Substitutions in a minibinder against a putative pterin-4-alpha-carbinolamine dehydratase

The target was a putative pterin-4-alpha-carbinolamine dehydratase from Planctomycetaceae, possibly a single domain of the protein.

Target sequence: MTLQTSSQLGLKHCTACDGNMEPFSRAQAREQIESLAGWELADDGRSIEKRWVMLDFVAAVGFLNQVGQLAEQQGHHPDFHLERYRHVRIVLSTHAVGGLSENDFIMAAKIDQLPVIVKV

Starting binder, 94 residues: GLRFLKVFLRQLKNEDNPQRIVNYAELLIWYMFFYAEEDSELYEIVKALKNNEEYKELLKELEKGSGDDKETAIKFKDLLIEYAEELIEELEEQ

Backbone model:
Amino acid sequence: MTLQTSSQLGLKHCTACDGNMEPFSRAQAREQIESLAGWELADDGRSIEKRWVMLDFVAAVGFLNQVGQLAEQQGHHPDFHLERYRHVRIVLSTHAVGGLSENDFIMAAKIDQLPVIVKV
Amino acid sequence: GLRFLKVFLRQLKNEDNPQRIVNYAELLIWYMFFYAEEDSELYEIVKALKNNEEYKELLKELEKGSGDDKETAIKFKDLLIEYAEELIEELEEQ
């Protein structure tokens, strides 16, 4: 497996996963997320997540709206968490393979291209 | 509100990547239609941006292109900055 940059991943399009796909190993996932600033691998190696503290509620909802549009375009949907009105956490995983697929890393790279309106 | 737009503008001015700049445009339009009352001056400014022929043409070019069309991205960013500044000016008058 070849390590991909955020730029390379961001240019790809998510594809449907089938039962023949193997999930990323913990070691492979740990290596891949090094190119994805701020994303963290779960202890079980089956998901990745990132957190943001937005400027305010509307900034958080705006960001999540853009993630939602991206998810629909790509056919791959993260878990959204908005708590304390402006704390956002996004979790990516691929249920079909019981862990992480390339789609999760593609989505992470694309999400990182979205504007994030935070306090300066 | 005003704080959102000021932070938005500062961040946009520092953005060079065409896809990221397009993403800023989408956020601006969404934010202002979410925030502005129908038929308000703010609403009319955002509506003018969305209906601007240069905006539409440049957006189509950026959505088709690679990340290499710097001239188009600069023109598009400058147009967004112009509208964001107008929105800020309107809010400061209120």

The site on the target comprised a helical face from Val58 to Gln69, the loop residues Leu55 and Asp56, and a stretch from Asp112 to Val120 that passed from helix into loop. The binder's first helix lay mainly against target Ile117, while its second ran from target Gln113 and Pro115 across to Val58. All structures and changes in binding were computed, and none was checked by measurement.

With p.Tyr24Trp and p.Glu26Asp introduced into the starting binder, binding was predicted to weaken. On the second helix, Tyr24 had rested on target Pro115, and the larger tryptophan also reached Ile117. Glu26 had grazed target Gln66 and Gln69, whereas the shorter aspartate grazed only Gln66. The added packing brought no net benefit, though the effects of the two substitutions could not be separated.

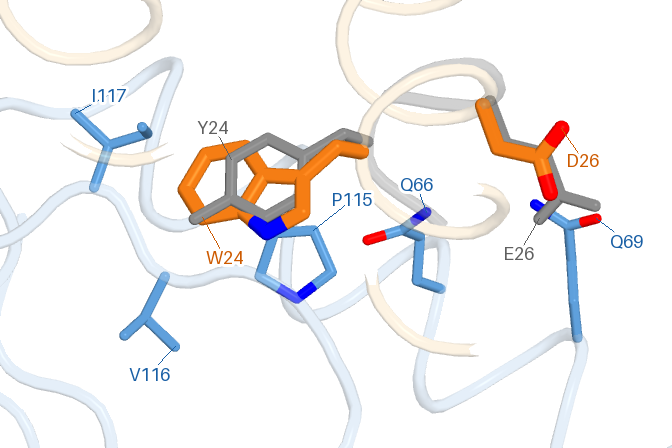
Binder p.Tyr24Trp and p.Glu26Asp near target Gln66, Gln69, Pro115 and Ile117, with old side chains gray, new ones orange and target residues blue. Throughout, dashed lines are the polar contacts of just the one model drawn; a bond that most other predictions lack is treated as absent in the text.

After p.Phe8Met and p.Asn23Lys, the binder was expected to hold the target much more loosely than the best design so far. Phe8, on the first helix, had packed against target Ile117. Asn23, on the second, had hydrogen-bonded to the backbone of target Gln113 and, through its own backbone, to Gln66. The mutant could not be placed reliably; a long, charged lysine may have fitted poorly where a compact amide had sat.

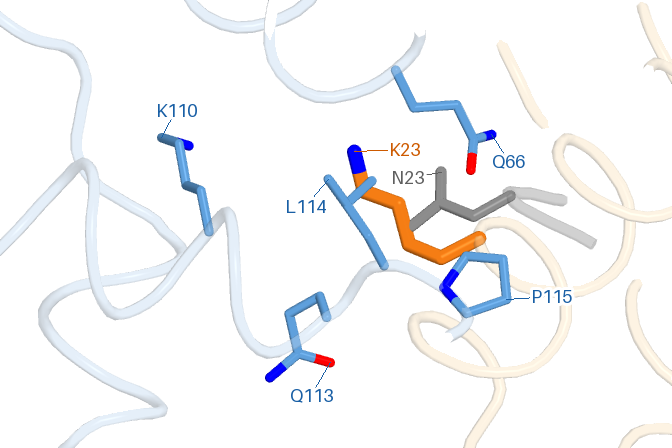
Binder p.Asn23Lys, overlaid on the earlier pose, near target Gln66, Gln113 and Pro115.

The pair p.Arg3Met and p.Tyr31Phe, compared with the best design so far, produced much looser predicted binding. Arg3 had lain against target Leu55, and Tyr31 against target Val58. Methionine and phenylalanine would ordinarily suit such nonpolar partners, yet no dependable complex emerged, and the earlier contacts did not explain the loss.

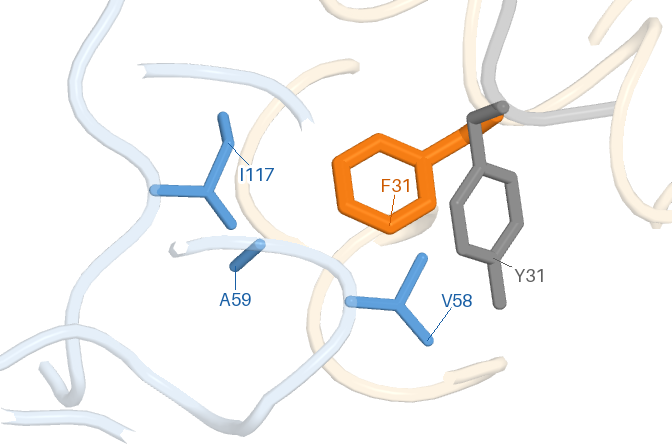
Binder p.Tyr31Phe, overlaid on the earlier pose, near target Val58 and Ala59.

The mutant carrying p.Phe8Met and p.Tyr31Glu was modelled as a much weaker binder than the best design so far. Its position on the target was uncertain. Both substitutions removed aromatic rings from hydrophobic partners, target Ile117 and Val58 respectively, and glutamate added a charge that was probably costly to bury.

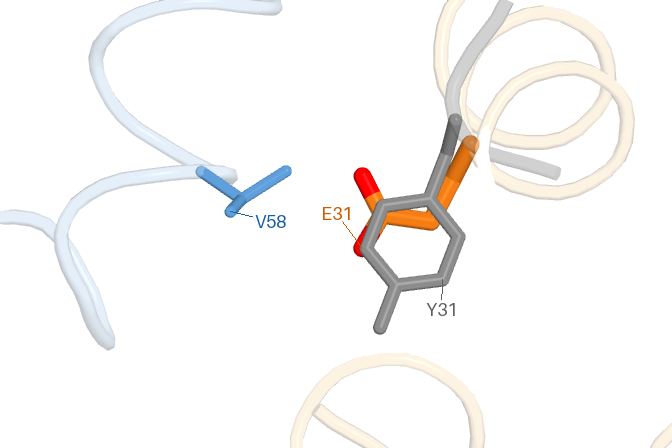
Binder p.Tyr31Glu, overlaid on the earlier pose, beside target Val58.

Relative to the best design so far, p.Arg3Trp and p.Asn23Met made a much poorer predicted binder. No trustworthy arrangement showed whether tryptophan kept the contact with target Leu55. Methionine lacked the amide with which Asn23 had bonded to the backbone of target Gln113, a plausible contributor to the decline.

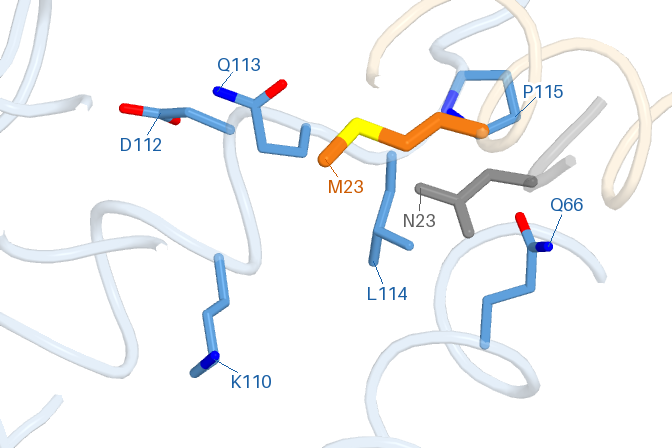
Binder p.Asn23Met, overlaid on the earlier pose, near target Gln66, Gln113 and Leu114.

When p.Asn23Phe and p.Leu27His were introduced, computed binding weakened sharply. Asn23 had fitted against target Leu114 and Pro115, and Leu27, a helical turn along, against target Gly62, Pro115 and Ile117. The new contacts could not be established. A bulky ring in place of the amide, or a polar ring at a nonpolar patch, could have disturbed the fit.

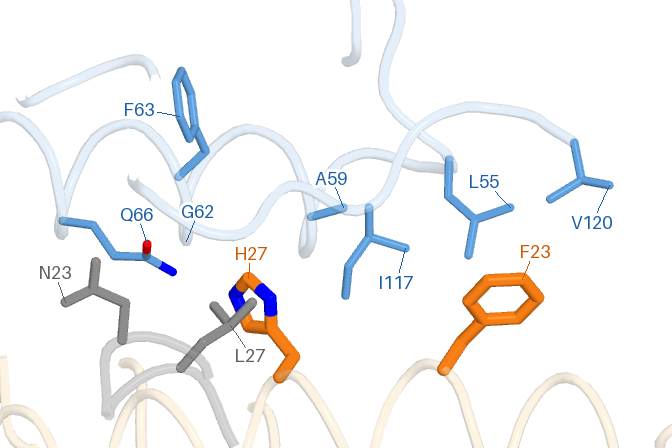
Binder p.Asn23Phe and p.Leu27His, with target Gly62, Gln66 and Ile117.

After p.Arg20Leu and p.Trp30Asn, the modelled hold was much looser than that of the best design so far. Leucine gave up Arg20's hydrogen bond to target Gln113 but touched Gln113, Leu114 and Pro115. Trp30 had covered target Val58, Val61, Gly62 and Asn65, whereas asparagine made no lasting contact. Uncovering that helical face probably outweighed a new hydrogen bond from binder Tyr31 to target Asp56.

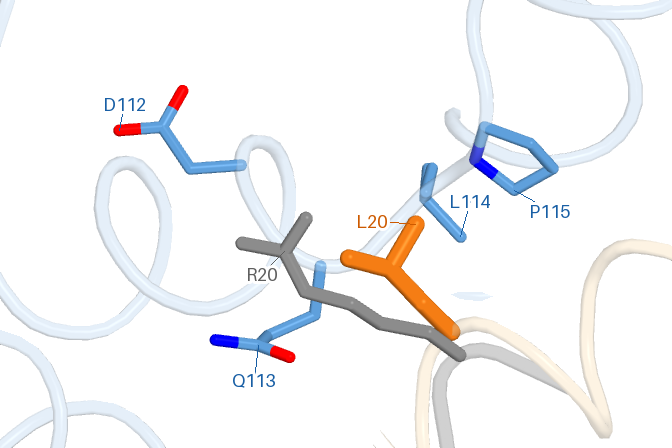
Binder p.Arg20Leu near target Gln113, Leu114 and Pro115.

Together, p.Phe4Tyr and p.Glu26Val produced much looser predicted binding than the best design so far. Tyrosine kept Phe4's contacts with target Ala59 and Ile117 and added Val58, while valine only brushed target Gln66. Elsewhere, binder Asn23 lost its bond to target Gln113 and its packing with Leu114, and binder Leu27 left target Ile117, suggesting that the interface had shifted unfavorably.

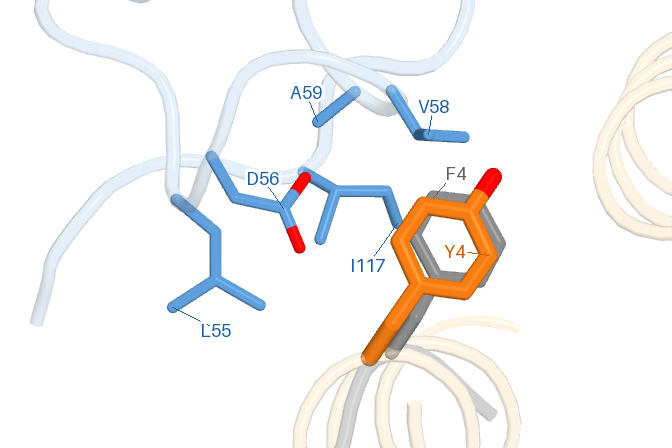
Binder p.Phe4Tyr near target Val58, Ala59 and Ile117.

The p.Leu27His and p.Tyr31Phe mutant was computed to be a weaker binder than the best design so far. Histidine stayed on target Gly62 and Pro115 and hydrogen-bonded to Gln66, but lost Ile117. Phenylalanine met target Val58 as tyrosine had. The new polar bond apparently did not repay the loss of nonpolar packing or of the tyrosine hydroxyl.

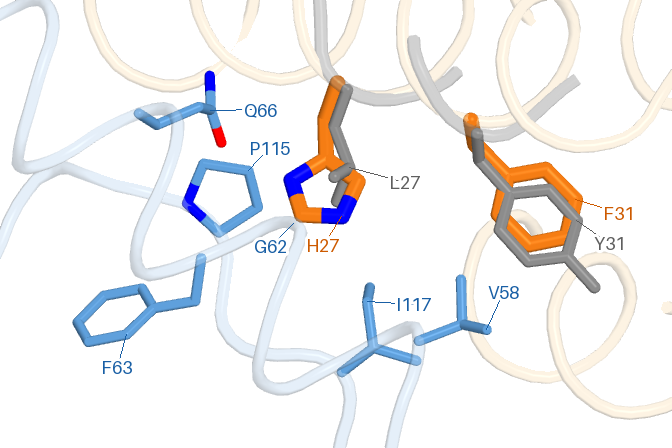
Binder p.Leu27His and p.Tyr31Phe near target Val58, Gln66 and Pro115.

Relative to the best design so far, p.Tyr24Ile and p.Glu26Asp made a much poorer binder in the prediction. The complex was too uncertain to assign contacts. The same aspartate had accompanied a smaller loss when paired with Trp24, so target Pro115 may have preferred a flat aromatic ring to branched isoleucine.

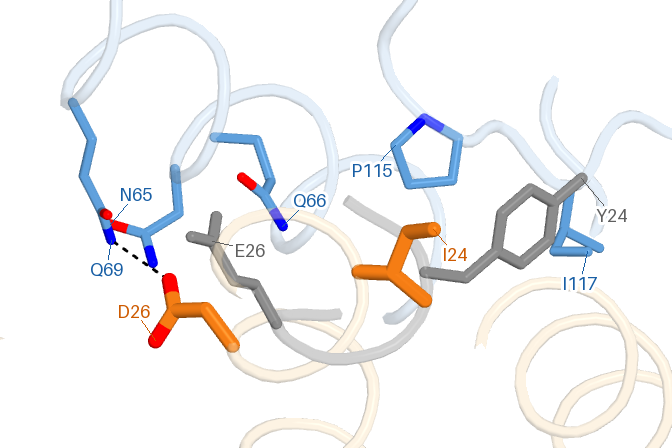
Binder p.Tyr24Ile and p.Glu26Asp, with target Gln66, Gln69 and Pro115.

With p.Arg3Pro and p.Arg10Lys in the first helix, binding was predicted to stay about the same, and neither was kept. Proline only skimmed target Leu55, and lysine lost Arg10's faint contact with target Val120. Removing Arg3's positive charge from beside target Lys119 may have offset the reduced packing.

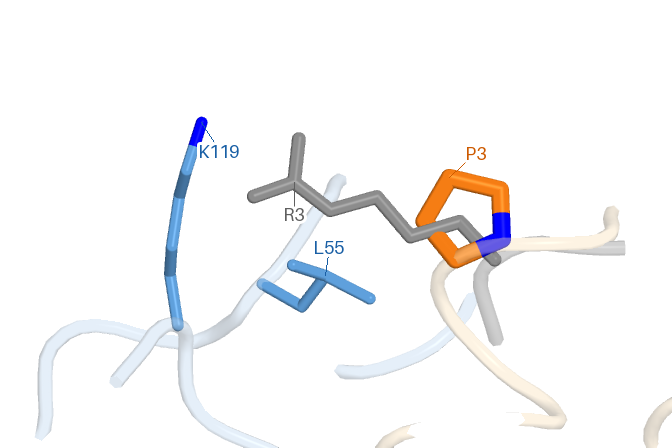
Binder p.Arg3Pro near target Leu55 and Lys119.

After p.Leu27His and p.Tyr31Val, the binder was expected to hold on more loosely than the best design so far. Histidine again exchanged target Ile117 for a hydrogen bond to Gln66. Valine still reached target Val58, but binder Trp30 no longer did. Thinner hydrophobic coverage was a likely cause.

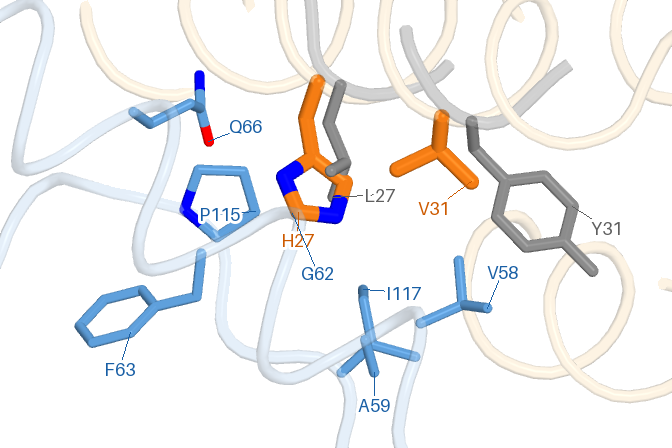
Binder p.Leu27His and p.Tyr31Val near target Val58, Gln66 and Ile117.

Compared with the best design so far, p.Leu27Asn and p.Leu87Arg produced looser modelled binding. Asparagine bonded to target Gln66 and kept Pro115, but lost Gly62 and Ile117. Position 87, on the fifth helix, had no persistent target contact before or after. As with histidine, a polar group at position 27 seemed to bring no advantage.

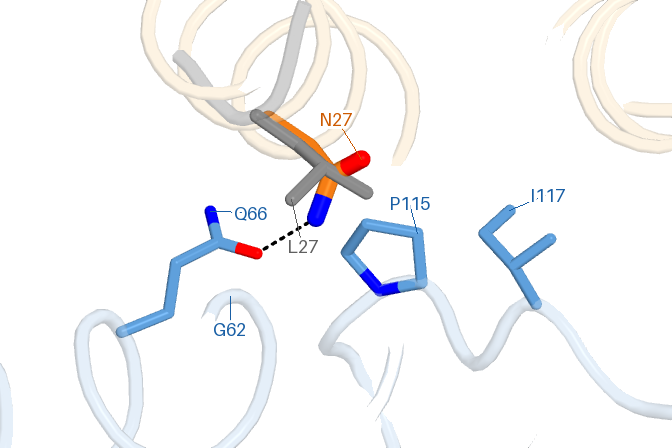
Binder p.Leu27Asn near target Gly62, Gln66 and Pro115.

The p.Tyr31Glu and p.Phe34Gln mutant was a much weaker predicted binder than the best design so far. Both original rings had leaned on target Val58 from successive turns of the second helix. No reliable binding position remained, perhaps because the polar replacements offered that valine little nonpolar surface.

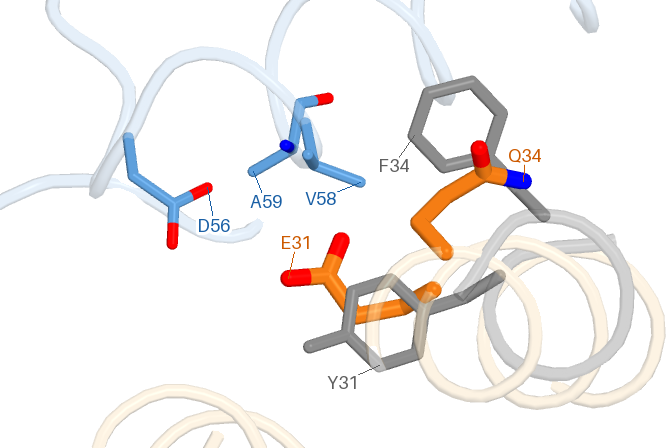
Binder p.Tyr31Glu and p.Phe34Gln, with target Asp56, Val58 and Ala59.

Relative to the best design so far, p.Leu2Ala and p.Arg20Lys made a roughly equivalent binder by computation, and were not carried forward. Neither residue at position 2 steadily engaged the target. Lysine stayed against target Gln113 without arginine's hydrogen bond, which suggested that this bond contributed little.

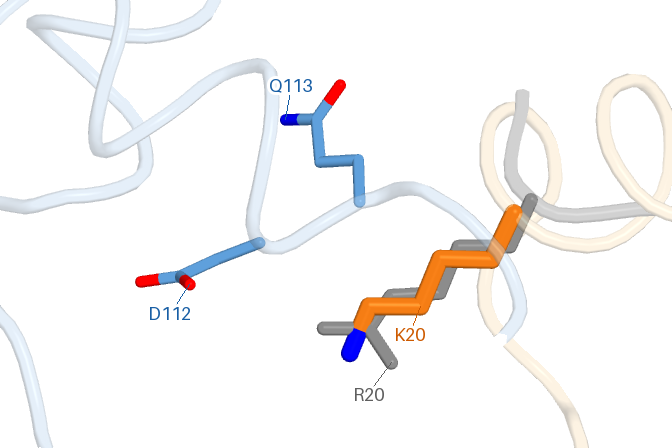
Binder p.Arg20Lys near target Asp112 and Gln113.

When p.Asn17Tyr and p.Tyr31Glu were introduced, predicted binding weakened. In a binder loop, Tyr17 turned a glancing contact with target Gln113 into packing and a hydrogen bond, and binder Arg20 gained contacts with target Asp112, Leu114 and Pro115. However, Glu31 scarcely reached target Val58, binder Trp30 lost it, and binder Asn23 lost its bond to target Gln113. These losses apparently outweighed the gains.

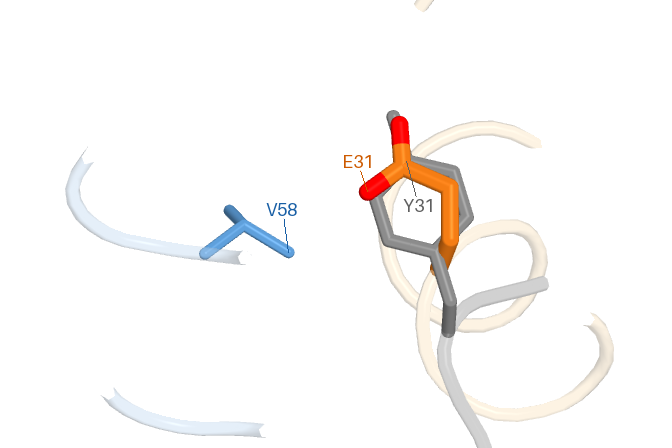
Binder p.Tyr31Glu beside target Val58.

After p.Arg3Glu and p.Tyr35Lys, the binder was modelled to hold on more tightly than the best design so far, which was still the starting sequence. Glutamate preserved the packing against target Leu55 and removed the like-charge pairing with Lys119. Lys35 reached target Val58, presumably through its hydrocarbon stem, where Tyr35 had made no stable contact. Either change could have helped, and both were carried forward.

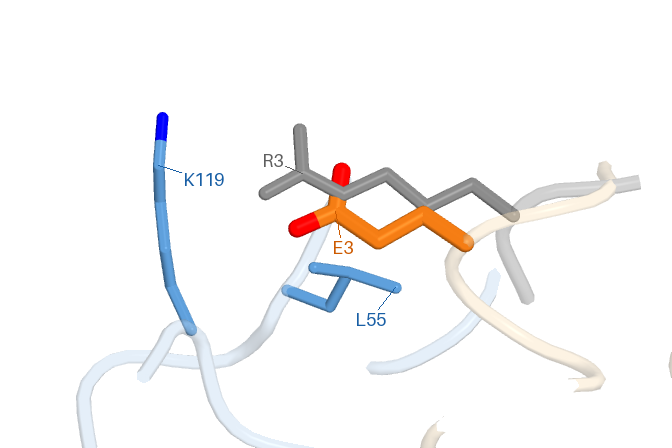
Binder p.Arg3Glu near target Leu55 and Lys119.

Added to that new best design, p.Leu27Ala and p.Trp30Phe produced tighter predicted binding, and both were kept. Alanine surrendered leucine's packing and only grazed target Gln66 and Pro115. Phenylalanine covered target Val61, Gly62 and Asn65, where tryptophan had most recently covered Val58, Val61 and Gly62. Binder Glu26 now packed against target Gln66 and hydrogen-bonded to Gln69, while binder Tyr31 reached target Asp56. The smaller side chains may have let the second helix settle closer.

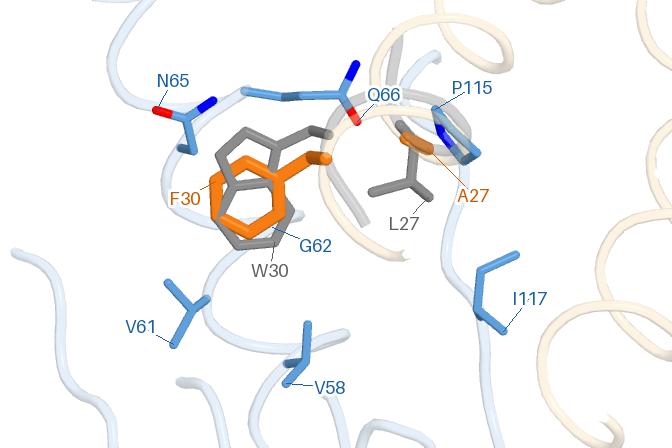
Binder p.Leu27Ala and p.Trp30Phe near target Val61, Gly62, Asn65 and Pro115.

The p.Phe33Leu and p.Thr72Asn mutant was computed to be a stronger binder than the best design so far, and replaced it. Neither position 33, on the second helix, nor position 72, on the fifth, held a consistent target contact before or after. The contacts therefore did not explain the gain.

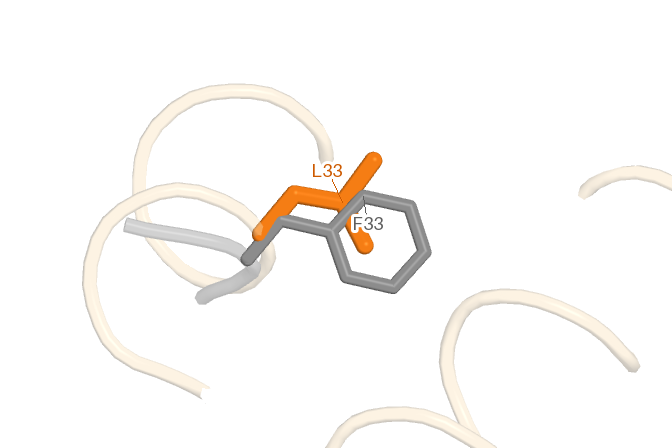
Binder p.Phe33Leu, with no target residue close enough to be drawn.

That mutant was the best design overall, combining p.Arg3Glu, p.Leu27Ala, p.Trp30Phe, p.Phe33Leu, p.Tyr35Lys and p.Thr72Asn. Its predicted binding was far better than that of the starting binder, and its interface was modelled with confidence.

Final sequence: GLEFLKVFLRQLKNEDNPQRIVNYAEALIFYMLFKAEEDSELYEIVKALKNNEEYKELLKELEKGSGDDKENAIKFKDLLIEYAEELIEELEEQ

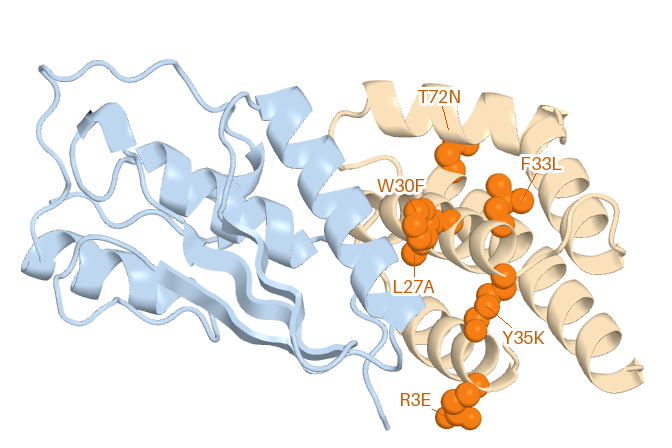
The whole final complex, with the target pale blue, the binder pale orange and side chains that differ from the start as orange spheres.

The predictions favored a binder that covered the target's nonpolar patches, largely with aromatic rings. Binder Phe4, Val7 and Phe8 gathered around target Ile117, binder Tyr24 lay on target Pro115, and binder Phe30 covered target Val61, Gly62 and Asn65. Binder Tyr31, Phe34 and Lys35 surrounded target Val58. Hydrogen bonds bordered this packing: binder Gln11, Arg20 and Asn23 reached the target backbone at Val116, Asp112 and Gln113, respectively, while binder Glu26 and Tyr31 bonded to target Gln69 and Asp56.

The favored combinations included glutamate at binder position 3, near target Lys119, and a small alanine at 27 alongside phenylalanine at 30. Lysine appeared tolerable at 20. The predictions argued against replacing Asn23 with larger side chains, placing polar residues at 27, or removing the rings at 8, 24, 30, 31 and 34, and an added hydrogen bond did not ensure a gain. Because every mutant carried two substitutions, these preferences at single positions remained inferences.